# Designing a nanobody against PilT

The target was the twitching motility protein PilT from Amygdalobacter, and the sequence used may represent a single domain of it. The site was a surface of helices and loops where two adjacent leucines lay among charged and polar residues.

Target sequence: MLKLIVGVKGSGKTSRLVDELNKQANGPERNIICIERGNRLDLLVNPRVRLIDINEYPVHSLEQLLSFIAGLNARDYDITDIFIDSICKVADIKIQEVNIKDFLEQLALLSNQTKTIITGIVTSDVADLDPSLKQYIE

Starting nanobody (VHH): DVQLVESGGGVVQPGGSLRLSCVASGYSISNSANGWYRQAPGKEREKVAHILPSGQKLYADSAKGRFTISRDESKNTVYLQMNSLRPEDTAAYYCRAYIIEGDDDYWGQGTLVTVSS

All structures and binding outcomes described here were computed predictions, and none was measured in an experiment. Residues are numbered sequentially along each chain, not by an antibody convention.

In the starting model, the nanobody's A33, Y37, H50 and R96 surrounded target L43, while its L52, P53, Y98 and I100 met target L44. Salt bridges joined nanobody K47 to target D42 and nanobody D103 to target R40. At each step, a script made one or more substitutions in the template, meaning the best nanobody design so far.

Step 1. L58→F in CDR2, with Y98→Q and D103→E in CDR3, gave a predicted gain. Y98 had contacted target R40 and L44, whereas the glutamine hydrogen-bonded to the backbone of target N39, D42, L43 and L44, a role suited to an amide that both donates and accepts. F58 added target N46 to the existing P47 contact, and E103 preserved the R40 salt bridge. Nanobody Q56 and E101 formed hydrogen bonds to target N26 and T14 respectively, while Y37 and K47 lost theirs to target D42. No substitution could be credited alone, and all three entered the template.

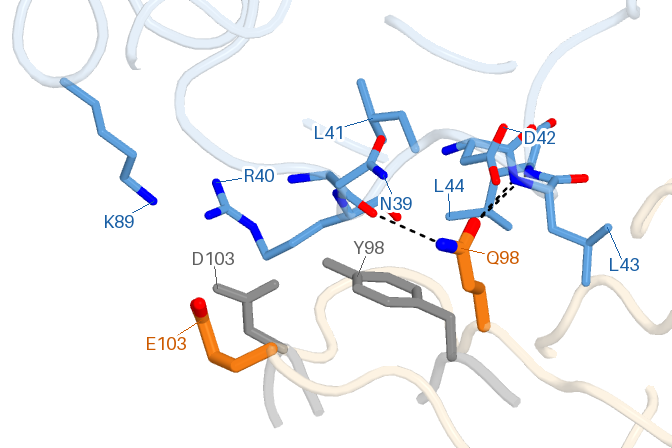
Y98→Q and D103→E are shown near target N39, R40, D42, L43 and L44, with old side chains in gray, new ones in orange and target residues in blue. These views use one predicted model apiece and draw its polar contacts as dashes; some don't hold up in repeat predictions, and the text doesn't count them.

Step 2. F58→Y in CDR2 underperformed the template by a wide margin in silico and was discarded. The ring still lay against target N46 and P47, and its new hydroxyl hydrogen-bonded to N46, but nanobody Q56 lost its bond to target N26. Accommodating the hydroxyl may have shifted this edge of the interface. An added hydrogen bond was no guarantee of improvement.

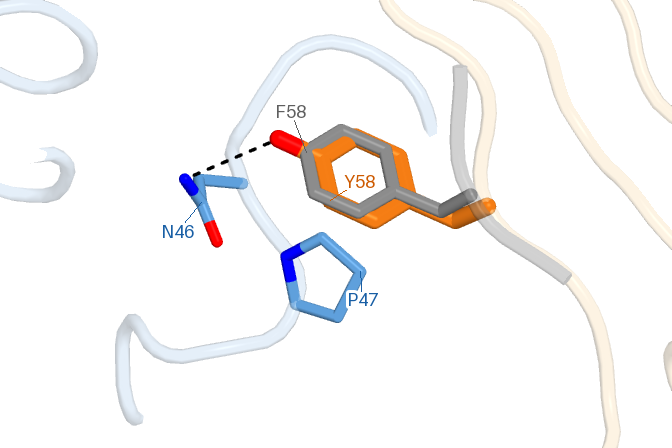
F58→Y is shown beside target N46 and P47.

Step 3. R96→N in CDR3 was predicted to be strongly deleterious. In the template, the arginine formed a salt bridge with target D42 and rested against L43. With asparagine, the nanobody could not be placed reliably, plausibly because the short, neutral side chain supplied neither the charge nor the reach. R96 stayed.

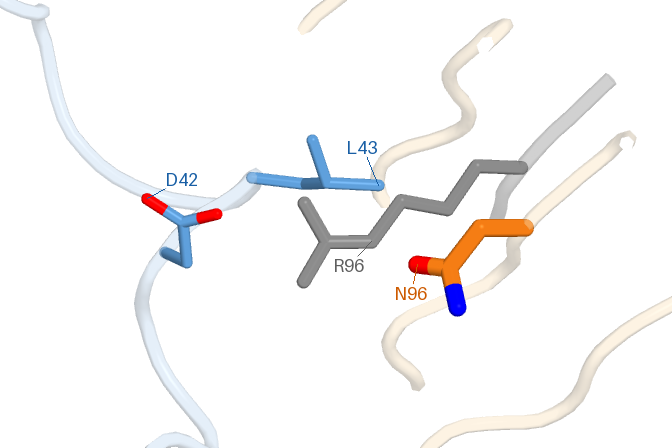
R96→N is shown with target D42 and L43.

Step 4. With L52→F in CDR2, the modelled interface deteriorated sharply. Leucine had made nonpolar contact with target L44 and V45, and the variant had no dependable binding geometry. Phenylalanine is also hydrophobic, so its larger, flat ring may simply have been the wrong shape for the space. The template kept its leucine.

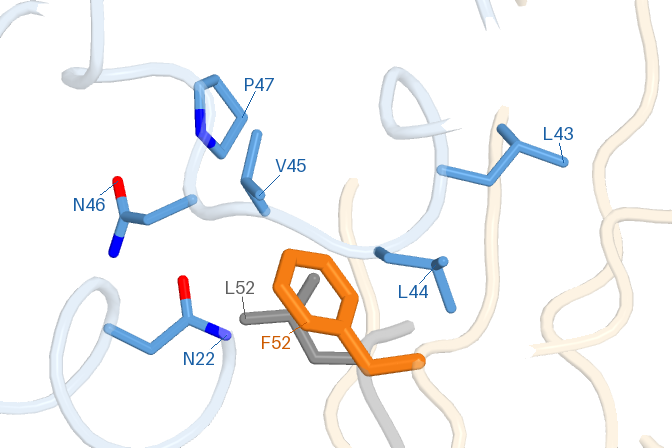
L52→F is shown among target N22, L44, V45 and N46.

Step 5. R96→W, A97→W and E103→D, all in CDR3, produced a large predicted loss and were dropped. R96 and E103 had paired with target D42 and R40 respectively, while A97 only grazed L43. The new complex was too uncertain to interpret. Losing the arginine was a likely contributor, given step 3, but the bulky tryptophans and the shorter acid could not be assessed separately.

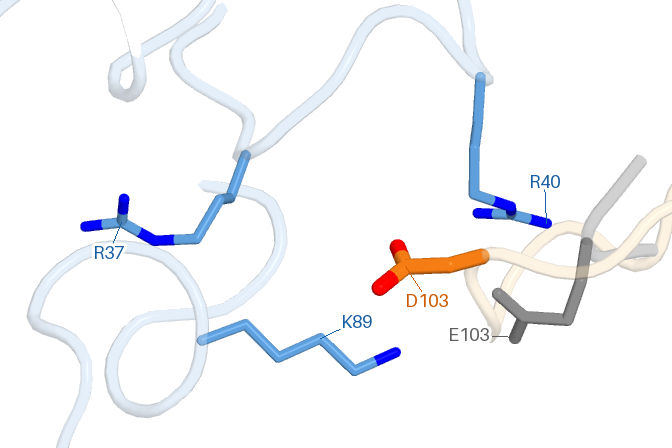
E103→D is shown near target R37, R40 and K89.

Step 6. A33→W in CDR1 fell far below the template in silico. The alanine's methyl group had sat against both target L43 and L44, and no convincing arrangement emerged with tryptophan. A position so close to the leucine pair probably had no room for an indole ring. Alanine was retained.

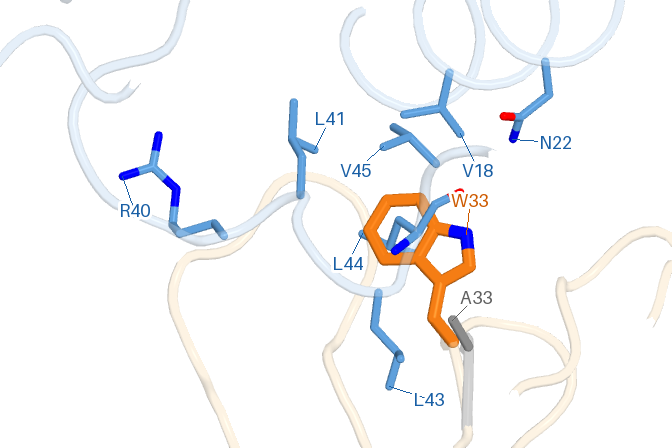
A33→W is overlaid on the earlier design's pose, near target L41, L43, L44 and V45.

Step 7. Q56→N in CDR2 brought a large predicted loss and was rejected. Glutamine had hydrogen-bonded to target N26, whereas asparagine held no consistent contact with the target. The two share an amide group, but asparagine is one methylene shorter, which suggested that reach mattered. A new salt bridge from nanobody E103 to target K89 did not compensate.

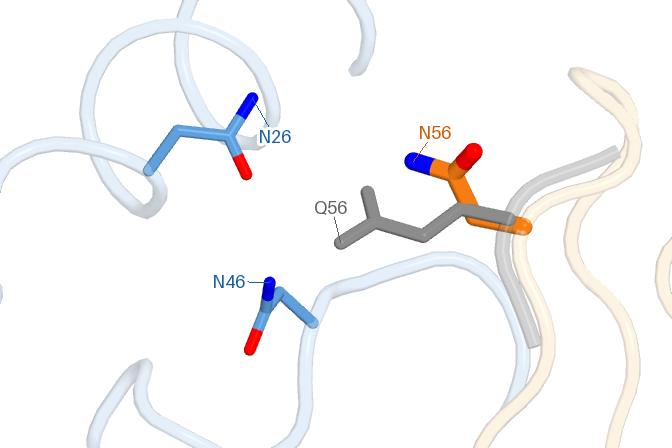
Q56→N is shown with target N26 and N46.

Step 8. L52→Y and P53→L in CDR2, together with I100→L in CDR3, were predicted to be highly deleterious. In the template, L52 touched target L44 and V45, P53 touched L44, and I100 touched S15. The variant's position on PilT was unresolved. An aromatic ring at 52 recalled step 4, though the combination could not establish which change was responsible. The template was unchanged.

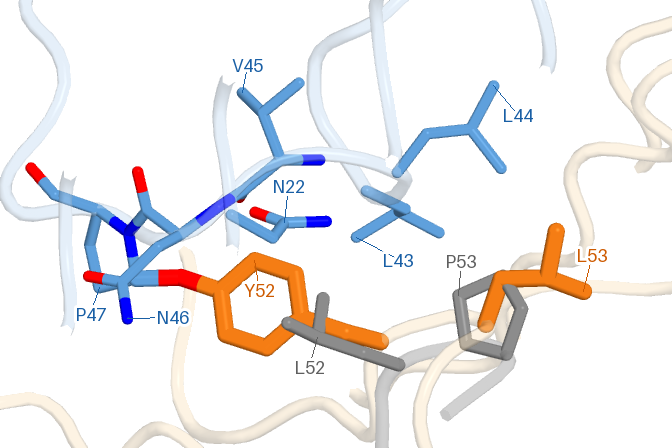
L52→Y and P53→L are shown near target N22 and the stretch from L43 to P47.

Step 9. A33→V, F58→Y and R96→G, one in each CDR, severely underperformed in silico and were set aside. The original residues had covered target D42, L43, L44, N46 and P47, and the variant gave no trustworthy contacts for comparison. Tyrosine at 58 and the removal of R96 had each been costly already, so the result said little about valine at 33.

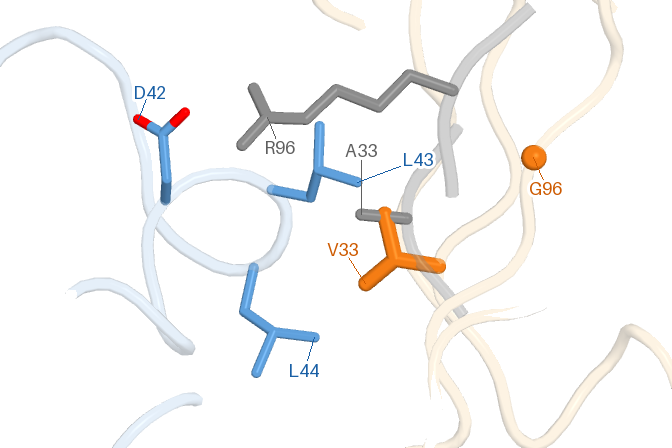
A33→V and R96→G are shown with target D42, L43 and L44.

Step 10. After A33→P in CDR1 and R96→K and I99→T in CDR3, the modelled interface deteriorated greatly. A33 and R96 had contacted the target's D42 to L44 stretch, with I99 just brushing L44, but the variant could not be positioned with confidence. Lysine kept the positive charge without arginine's broad guanidinium group, and proline may have strained CDR1. Neither explanation was isolated, and none of the changes was kept.

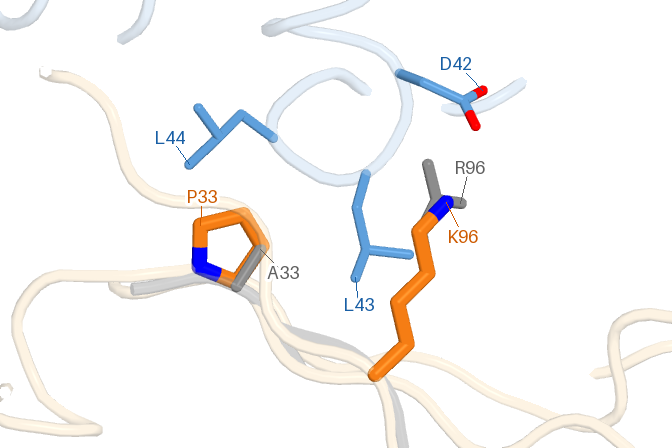
R96→K and A33→P are overlaid on the earlier design's pose, beside target D42, L43 and L44.

Step 11. E103→R in CDR3 was predicted to be roughly neutral. The charge reversal exchanged a salt bridge to target R40 for one to D85, and the arginine lay against target T14 and R40, close to the like charge of K89. Nanobody E101 lost contact with target T14, and Q98 traded a backbone bond at target N39 for one at R40. Gains and losses apparently cancelled on this surface of mixed charge. E103 remained in the template.

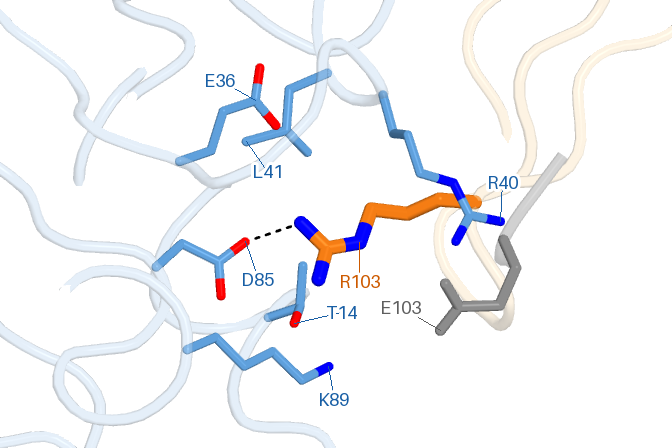
E103→R is shown among target T14, R40, D85 and K89.

Step 12. A33→R in CDR1, F58→Y in CDR2 and E101→R in CDR3 led to a steep predicted loss and were not adopted. E101 had hydrogen-bonded to the backbone of target T14 and S15, near a helix start, where exposed NH groups often favor an acid. No reliable complex was obtained. Reversing that charge, crowding the target leucines from position 33 and repeating the tyrosine of step 2 could all have contributed.

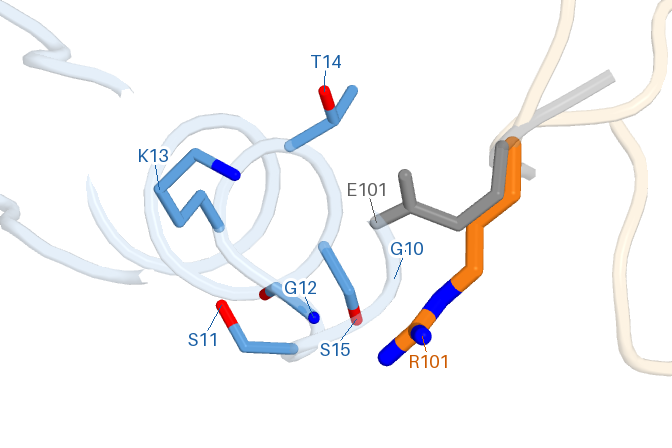
E101→R is overlaid on the earlier design's pose, next to target G10 through S15.

Step 13. R96→E in CDR3 heavily underperformed the template in silico. It put a negative charge where arginine had paired with target D42 and leaned on L43, and the binding mode became uncertain. Repulsion was plausible, but neutral asparagine had also fared poorly, so the absence of arginine's contacts was the simpler shared explanation. The template again kept R96.

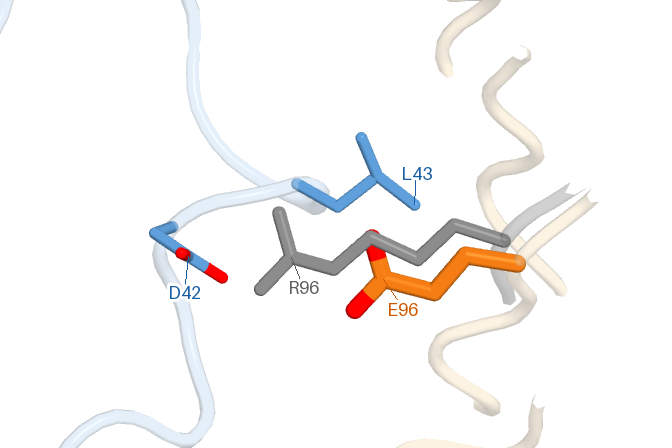
R96→E is shown beside target D42 and L43.

Step 14. A97→G in CDR3 gave a predicted loss and was not carried forward. Both residues made only glancing contact with target L43. However, neighboring Q98 lost its bonds to the backbone of target N39 and D42, and nanobody E101 lost its bond to target T14. Glycine's flexibility may have loosened the loop, suggesting that alanine helped hold its neighbors in place.

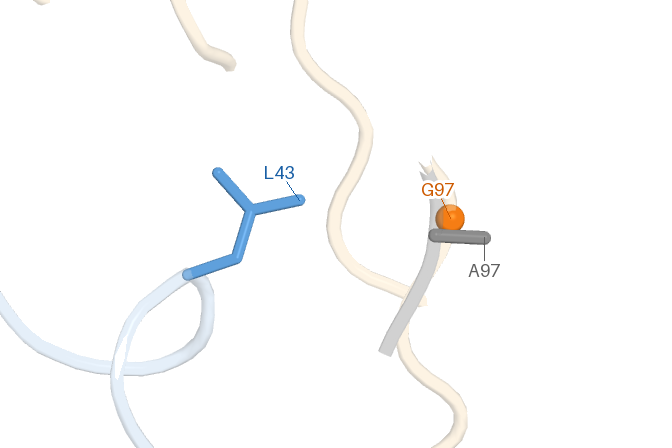
A97→G is shown with target L43.

Step 15. P53→L in CDR2 was predicted to be beneficial and joined the template. Proline had rested against target L44, which the leucine scarcely reached. Elsewhere, nanobody Y37, R96 and I100 gained contact with target L43, D42 and T14 respectively, while Q98 lost its backbone bond to L44. The local contacts did not explain the gain, though removing proline may have let the nanobody settle differently. The result also pointed suspicion in step 8 toward the other two substitutions.

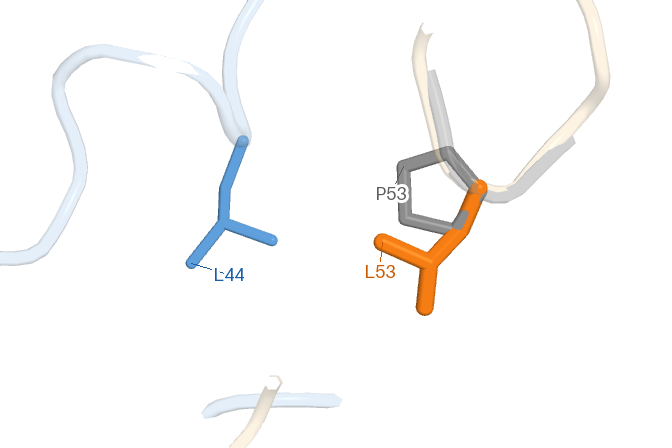
P53→L is shown beside target L44.

Step 16. E101→Q in CDR3 performed about as well as the template in silico. Glutamate had touched target G12 and bonded to the T14 and S15 backbone, whereas glutamine found no lasting partner. Framework residues Y37 and K47 regained bonds to target D42, perhaps offsetting both this and the loss of the bond from nanobody Q56 to target N26. That bond was evidently dispensable in some arrangements. With no predicted advantage to the change, E101 stayed.

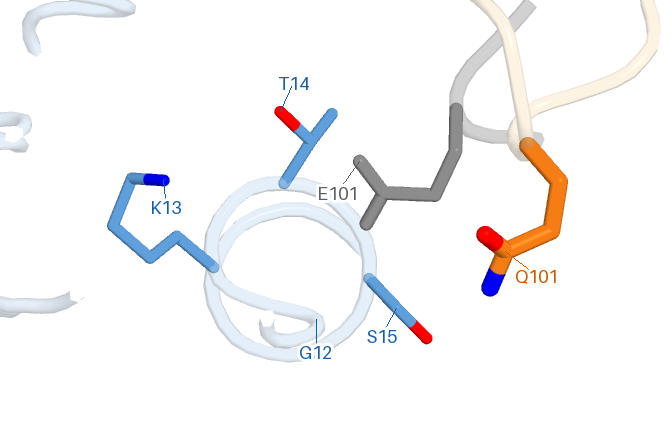
E101→Q is shown with target G12, K13, T14 and S15.

Step 17. With G35→S in CDR1, the modelled interface improved, and the variant became the template. Glycine had hardly met target L43, but serine fitted against it, possibly filling a small gap. Nanobody H50 gained a hydrogen bond to the L43 backbone, while Y37 lost contact with that leucine. Nanobody L52 also moved from target L44 and V45 to N46, so the benefit may have involved wider repacking.

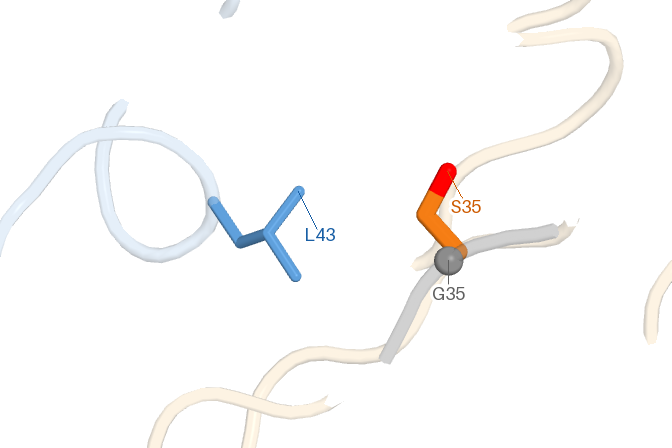
G35→S is shown next to target L43.

Step 18. Q56→F in CDR2 caused a large predicted loss and was rejected. Glutamine had hydrogen-bonded to target N26, which a phenyl ring could not do in the same way, and the variant had no well-defined placement. Together with step 7, this suggested that the position suited a long, flexible, polar side chain.

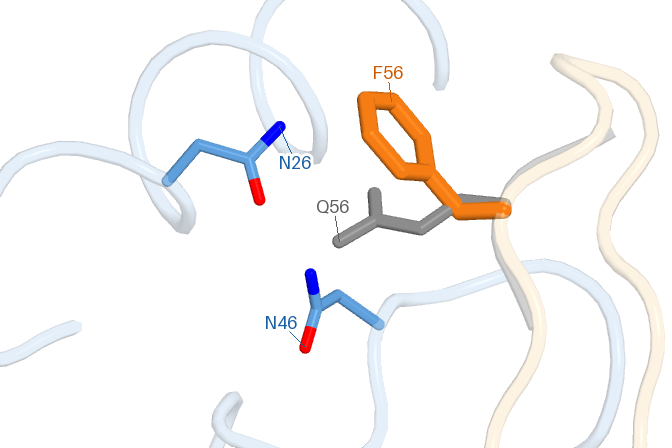
Q56→F is overlaid on the earlier design's pose, near target N26 and N46.

The best design was the template from step 17, carrying G35→S, P53→L, L58→F, Y98→Q and D103→E. It far outperformed the starting nanobody in silico, and its interface was predicted with confidence.

Final nanobody: DVQLVESGGGVVQPGGSLRLSCVASGYSISNSANSWYRQAPGKEREKVAHILLSGQKFYADSAKGRFTISRDESKNTVYLQMNSLRPEDTAAYYCRAQIIEGEDDYWGQGTLVTVSS

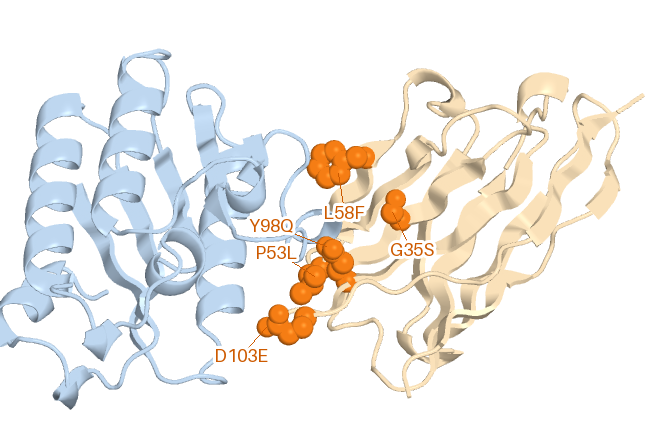
The whole final complex is shown with the target in pale blue, the nanobody in pale orange and the side chains that differ from the start as orange spheres.

Overall, the predictions favored a binder that fitted closely around target L43 and L44 while engaging the polar groups beside them. Small side chains at nanobody positions 33 and 35 met L43, together with H50. Arginine at 96 supplied both nonpolar contact and a salt bridge to target D42, and every variant lacking it suffered a large predicted loss. Glutamine at 98 bonded to the target backbone, although its contribution was never isolated.

Around this core, the predictions favored leucine at 52 and phenylalanine at 58 against the target's N46 and P47 loop, and glutamine at 56 reaching target N26. Hydrophobic I100 lay across target T14, S15, V18 and L44. Leucine at 53 and alanine at 97 seemed to help indirectly. Positions 101 and 103 offered some latitude: glutamine at 101 and arginine at 103 were each about neutral, and E103 was not among the final model's contacts.

The changes to avoid, according to the predictions, were large aromatic rings at 33, 52 or 56, a hydroxyl on the ring at 58, a shorter amide at 56, glycine at 97 and the loss of arginine at 96.